A binder for this site on the bacterial Stage V sporulation protein G faces a mixed chemical problem. The surface combines exposed strand backbone, aromatic side chains and a helix bearing both positive and negative charges. Any polar group it covers gives up water and needs a new partner.

The target sequence is: MDVTDAKVYPVKDSKNKIRAYAHIVLNEALRLSGLKVIEGENGLFVGYPSEKGQDGKYHSLFNPITRESRNIIQDVVLENYERAIAAVL

The starting design, a 94-residue minibinder, is: SNAADGITIELEAYRDKGRYYAVLSLFDKDGNMMTEMILRTKKKNPALDMRKFFKDNPEMLEEFVDSPKELGELTAAILAELDKLAAAEAAANQ

Predicted starting complex, target first:
Amino acid sequence: MDVTDAKVYPVKDSKNKIRAYAHIVLNEALRLSGLKVIEGENGLFVGYPSEKGQDGKYHSLFNPITRESRNIIQDVVLENYERAIAAVL
Amino acid sequence: SNAADGITIELEAYRDKGRYYAVLSLFDKDGNMMTEMILRTKKKNPALDMRKFFKDNPEMLEEFVDSPKELGELTAAILAELDKLAAAEAAANQ
């Protein structure tokens, strides 16, 4: 699995800790949207998207199922976040 | 792995290439994943950083519950599980 692109869209004036939304592209073929970058005190979170279903419960739309894929996605998204923040400042 | 209001909490902590990861996954009563959030930090005990985050920012969990009472219960359960993980990580790092 190769993350061949990532785009990060910073959020302005957020009252919560969500700092950006992101999408990734896998193997130049599959775009997955709705990832969140969330600011913690000593690190950044990547949050995976959920949606409220017809049953009124939230369900994960997608998530990595291996440690390797988690780390690859985490690193690519956060690198692009840092770059996007630097370009705006 | 313990439930609050039918929600199962799963936590994992690990190290990779000089970075530390804590993973929070929430599952509904039927075992379906509700969400996953992964913290990356340079600090050895990532469960402590995740604990502080949810203690200070319980509103980040609002969408997974139906009421402020349930939010308080879920938050307390997550913090308790993070205390267990943080203690286990501290013992392993000695």
């Amino acid at each position: 699995m190769d993350v061949t692109d990532a785009k990060v869209y910073p959020v302005k004036d957020s009252k919560n800790k969500i700092r950006a939304y992101a999408h990734i592209v896998l193997n130049e073929a599959l775009r997955l949207s709705g990832l969140k970058v969330i600011e913690g005190e000593n690190g950044l979170f990547v949050g995976y998207p959920s949606e409220k279903g017809q049953d009124g419960k939230y369900h994960s739309l997608f998530n990595p199922i291996t440690r390797e894929s988690r780390n690859i996605i985490q690193d690519v998204v956060l690198e692009n976040y840092e770059r996007a923040i630097a370009a705006v400042l | 792995s313990n439930a609050a209001d039918g929600i199962t909490i799963e936590l994992e902590a690990y190290r990779d290439k000089g970075r530390y990861y804590a993973v929070l996954s929430l599952f509904d009563k039927d075992g379906n994943m509700m969400t996953e959030m992964i913290l990356r930090t340079k600090k050895k005990n990532p469960a402590l950083d995740m604990r502080k985050f949810f203690k200070d920012n319980p509103e980040m969990l609002e969408e997974f519950v139906d009421s402020p009472k349930e939010l308080g219960e879920l938050t307390a359960a997550i913090l308790a599980e993070l205390d267990k993980l943080a203690a286990a990580e501290a013992a392993a790092n000695q």

All structures and effects on binding here are computed predictions, not laboratory measurements. Each trial makes substitutions in the binder and is compared with the best design so far.

## Trial 1

What happens with R to K at position 19, I to M at 38 and K to R at 42?

Result: Predicted affinity is essentially unchanged, and the starting design stays. K19 loses the salt bridge to the target's D75. M38 keeps its backbone bond to the target's V46 and still lies against R70 and Q74, though it leaves Y48. Position 42 only grazes the target either way.

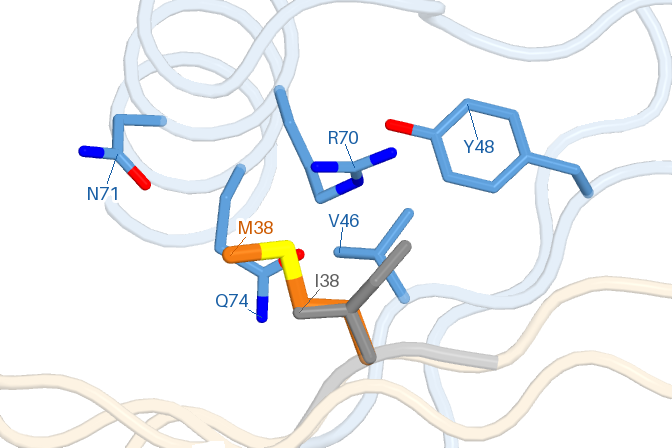
I to M at position 38 near the target's V46, Y48, R70 and Q74, with the old side chain gray, the new one orange and target residues blue. These views use one predicted model apiece and draw its polar contacts as dashes; the description keeps to bonds found in a majority of the models.

## Trial 2

What about E to M at position 36, T to S at 41 and K to R at 42?

Result: The modelled interface improves, and all three carry forward. Position 36, on the binder strand that pairs with the target, trades a salt bridge to the target's R70 for packing against Y48, N63 and P64. Methionine plausibly suits those rings better than a charge does, though its effect is not isolated. S41 retains a hydrogen bond to the target's N42 backbone, while R42 makes no lasting contact.

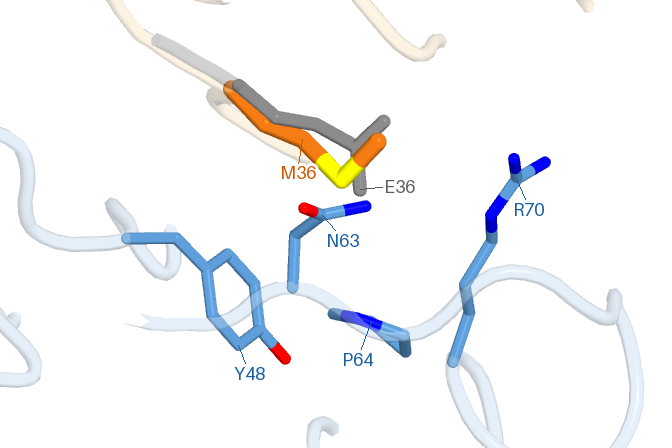
E to M at position 36, beside the target's Y48, N63, P64 and R70.

## Trial 3

How do F to G at position 53, F to L at 54 and E to M at 63 fare?

Result: They are predicted to diminish binding. F53, on the binder's first helix, spans the target's K17, I38, E39, G40 and F45. Glycine leaves that patch largely bare and tends to destabilize helices. New packing by L54 against the target's F45, and by M63 against Y58, apparently cannot compensate.

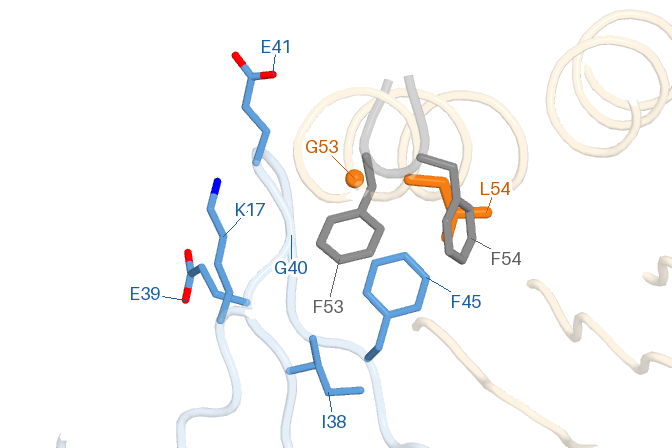
F to G at position 53 and F to L at 54, near the target's K17, I38 and F45.

## Trial 4

Do L to I at position 39 and D to A at 49 matter?

Result: Predicted binding holds about level, and neither is kept. I39 still meets the target's G43 and F45 but not L44. A49 touches the target's N42 without aspartate's hydrogen bond, suggesting that this bond is dispensable.

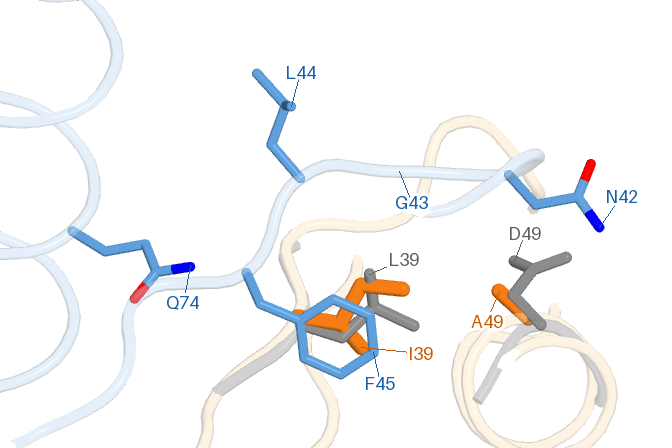
L to I at position 39 and D to A at 49, by the target's N42, L44 and F45.

## Trial 5

What follows from M to G at position 36, F to S at 53 and E to M at 63?

Result: Predicted affinity decreases sharply, and the binder cannot be placed reliably. The side chains that covered the target's Y48 and P64 (M36) and its I38 and F45 (F53) are gone together, probably stripping away too much nonpolar surface.

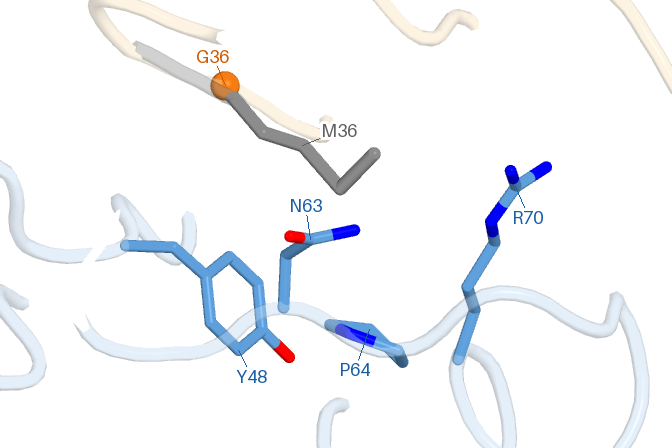
M to G at position 36, overlaid on the earlier pose near the target's Y48, N63 and P64.

## Trial 6

What do Y to Q at position 14, F to H at 54 and N to L at 57 do?

Result: The modelled interface deteriorates greatly, and the binder shifts. Q14 hydrogen-bonds to the target's R70 and N71 but lacks the ring that lay against R67 and N71. L57 leaves the target's K17, and H54 loses a faint contact with F45. Polar bonds may be a poor replacement for tyrosine's broad face.

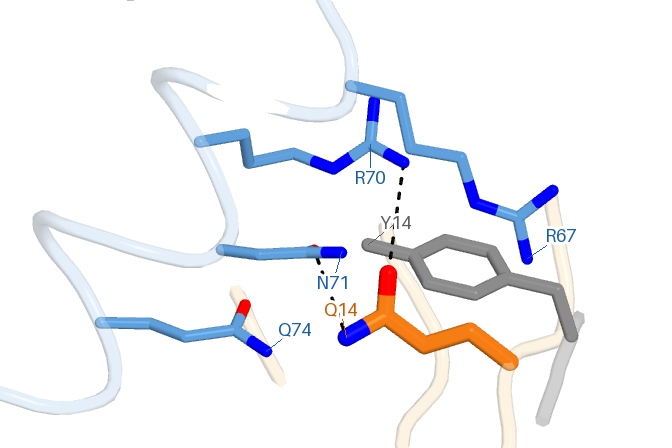
Y to Q at position 14, facing the target's R67, R70 and N71.

## Trial 7

How does the design respond to I to S at position 38 and L to I at 39?

Result: It is a poorer predicted binder. S38 keeps its backbone bonds and adds a hydrogen bond to the target's Q74, but no longer fills the space among Y48, R70 and Q74. Since I39 was tolerated in trial 4, the small, polar serine is the likelier cause.

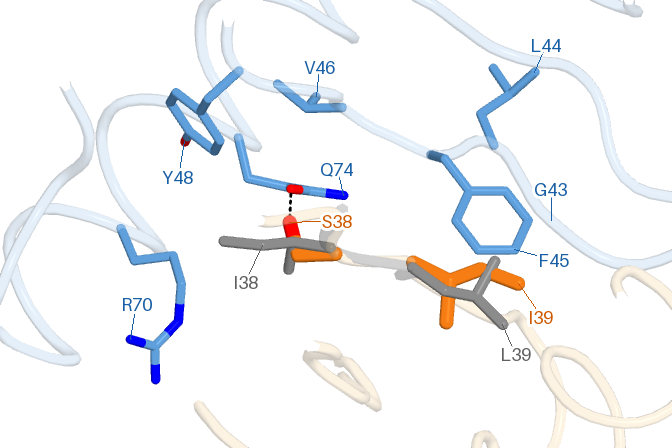
I to S at position 38 and L to I at 39, near the target's F45, Y48, R70 and Q74.

## Trial 8

What about I to L at position 38 with E to R at 63?

Result: Predicted affinity decreases. L38 loses the target's Y48, but so did methionine in trial 1 without an overall cost. R63, on the binder's second helix, brings a positive charge near the target's K36, so repulsion may contribute.

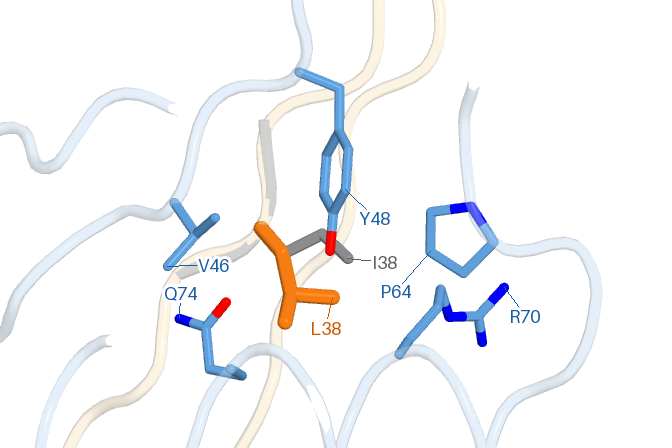
I to L at position 38, among the target's V46, Y48, R70 and Q74.

## Trial 9

What comes of R to A at position 19, I to A at 38 and S to Y at 41?

Result: This is a much poorer predicted binder, with no dependable pose. R19 was only marginally engaged beforehand. Alanine is probably too short to fill the space by the target's R70 and Q74, and Y41 might crowd its N42 loop.

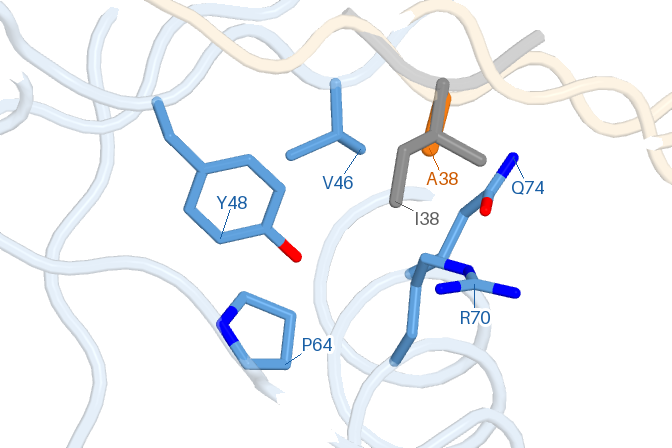
I to A at position 38, with the target's V46, Y48, R70 and Q74.

## Trial 10

How do M to F at position 50 and D to Q at 56 perform?

Result: They are predicted to diminish binding greatly. Q56 replaces a repulsion from the target's E41 with a hydrogen bond, and F50 still meets F45. However, the binder's L39 and R40 both lose contact with the target's L44, including R40's backbone bond. The rigid ring may push the paired strands apart.

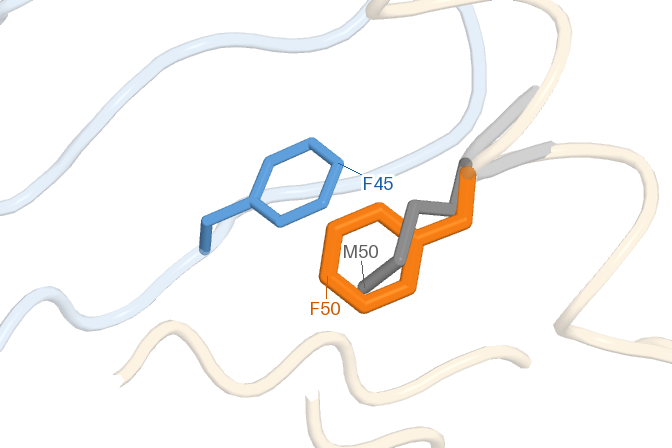
M to F at position 50, against the target's F45.

## Trial 11

What happens with V to A at position 23, L to G at 39 and R to L at 40?

Result: Predicted affinity decreases steeply, leaving no trustworthy pose. V23 only brushed the target, but L39 covered its G43, L44 and F45, while R40 reached Q74 and L78 and paired with D75. Losing both the packing and the salt bridge probably loosens this strand.

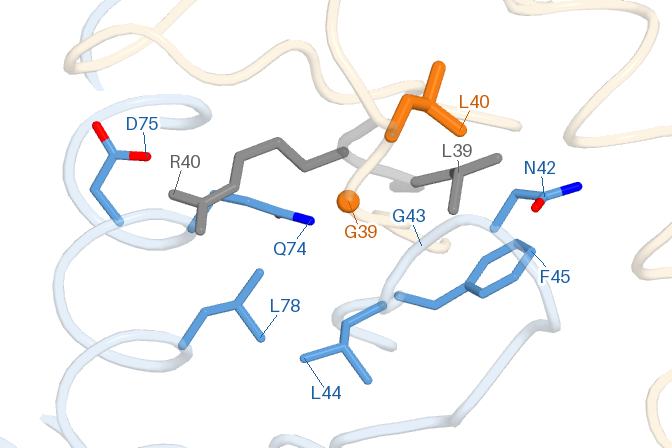
R to L at position 40 and L to G at 39, overlaid on the earlier pose by the target's F45, D75 and L78.

## Trial 12

What is the effect of D to E at position 16 with I to M at 38?

Result: The pair is predicted to boost binding and joins the best design so far. E16 preserves the hydrogen bond to the target's N71, and M38 touches R70 and Q74 as in trial 1. The binder's R19 and V23 settle against the target's D75 and R70, hinting at a closer fit along its helix. Neither substitution can claim sole credit.

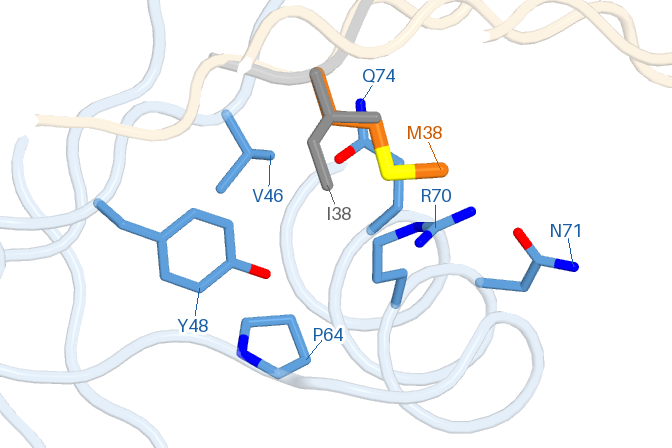
I to M at position 38, near the target's Y48, R70, N71 and Q74.

## Trial 13

What do E to Y at position 12 and F to Y at 64 bring?

Result: The modelled interface deteriorates. Y12 touches and hydrogen-bonds to the target's R70, but forfeits glutamate's salt bridges to R67 and R70, which likely favor a negative partner. Y64 meets the target's Y58 as phenylalanine did.

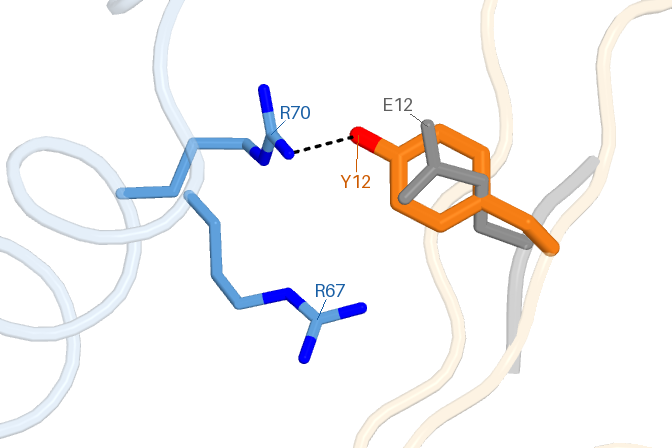
E to Y at position 12, opposite the target's R67 and R70.

## Trial 14

How do V to I at position 23, F to V at 54 and F to R at 64 turn out?

Result: The variant is a far poorer predicted binder. I23 still touches the target's R70, and R64 keeps Y58 while adding a hydrogen bond to S50. V54 loses a slight contact with the target's F45. These changes hardly explain the drop; removing two phenylalanines may disturb the binder's own core.

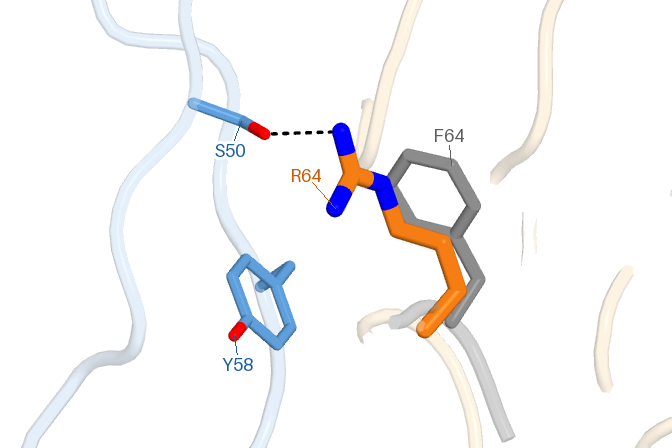
F to R at position 64, beside the target's S50 and Y58.

## Trial 15

What about M to V at position 50 and F to W at 64?

Result: Predicted affinity decreases. V50 and W64 keep their respective target partners, F45 and Y58, but the binder's R42 loses a backbone bond and packing with the target's N42. As with phenylalanine, position 50 may miss methionine's flexible fit.

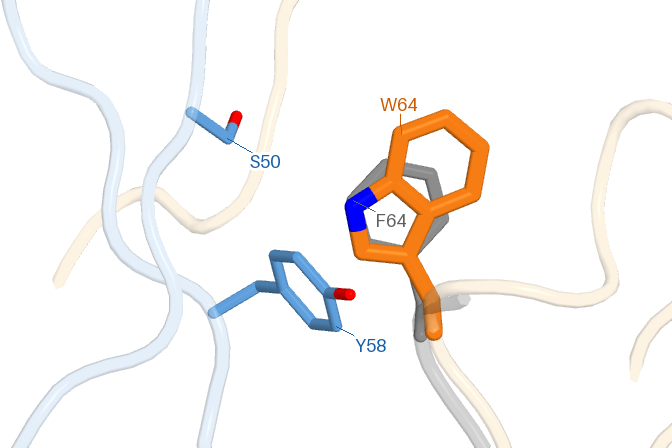
F to W at position 64, near the target's S50 and Y58.

## Trial 16

What results from A to V at position 47 and D to E at 49?

Result: The modelled interface improves, and both are kept. V47 makes no persistent target contact, and E49 hydrogen-bonds to the target's N42 as aspartate did. The binder's R42 and F54 gain packing against the target's G43 and F45, so the benefit may come indirectly, through the seating of the first helix.

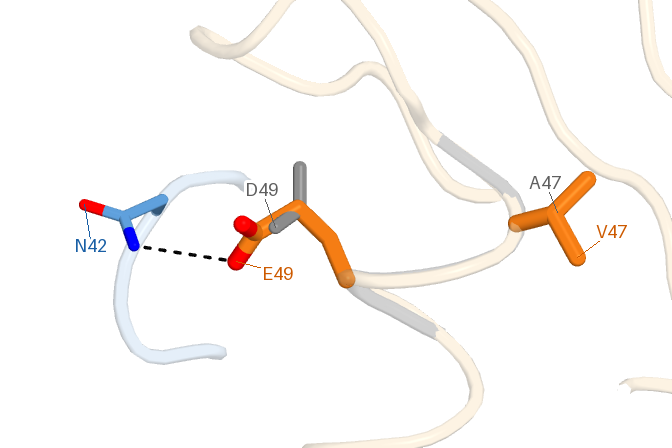
D to E at position 49 and A to V at 47, with the target's N42.

## What the predictions favor

The best design overall combines the substitutions from trials 2, 12 and 16. It is a far better predicted binder than the start, with a confidently modelled interface.

Its sequence is: SNAADGITIELEAYREKGRYYAVLSLFDKDGNMMTMMMLRSRKKNPVLEMRKFFKDNPEMLEEFVDSPKELGELTAAILAELDKLAAAEAAANQ

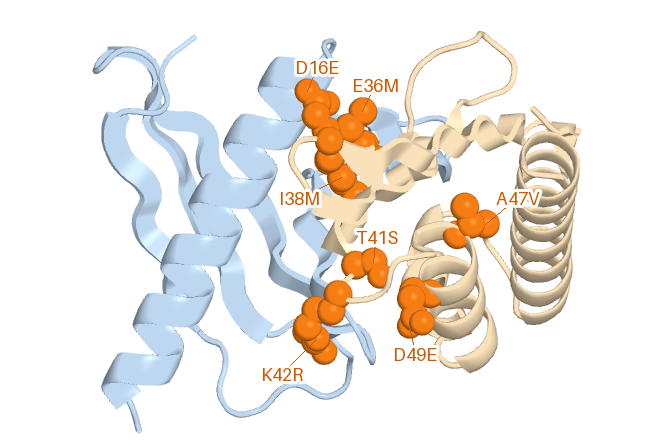
The final complex, with the target pale blue, the binder pale orange and side chains that differ from the start as orange spheres.

The predictions favor a binder strand whose backbone at positions 36, 38 and 40 pairs with the target's Y48, V46 and L44. Its side chains should offer sizeable nonpolar surfaces: methionine at 36 by the target's P64, methionine or isoleucine at 38 by R70 and Q74, and leucine or isoleucine at 39 by F45. The binder's flexible M50 and aromatic F53 also cover the target's F45, while F64 meets Y58.

The target's helix appears to want complementary partners: an acid at binder position 12 for R70, tyrosine at 14 for R67 and N71, a hydrogen-bond acceptor at 16 for N71, and arginine at 40 for D75.

Because substitutions came in groups, the cautions are inferences. The predictions argue against tiny side chains at binder positions 36, 38, 39 and 53, replacing M50, F54 or F64, placing a positive charge near the target's K36, and trading broad packing for a hydrogen bond.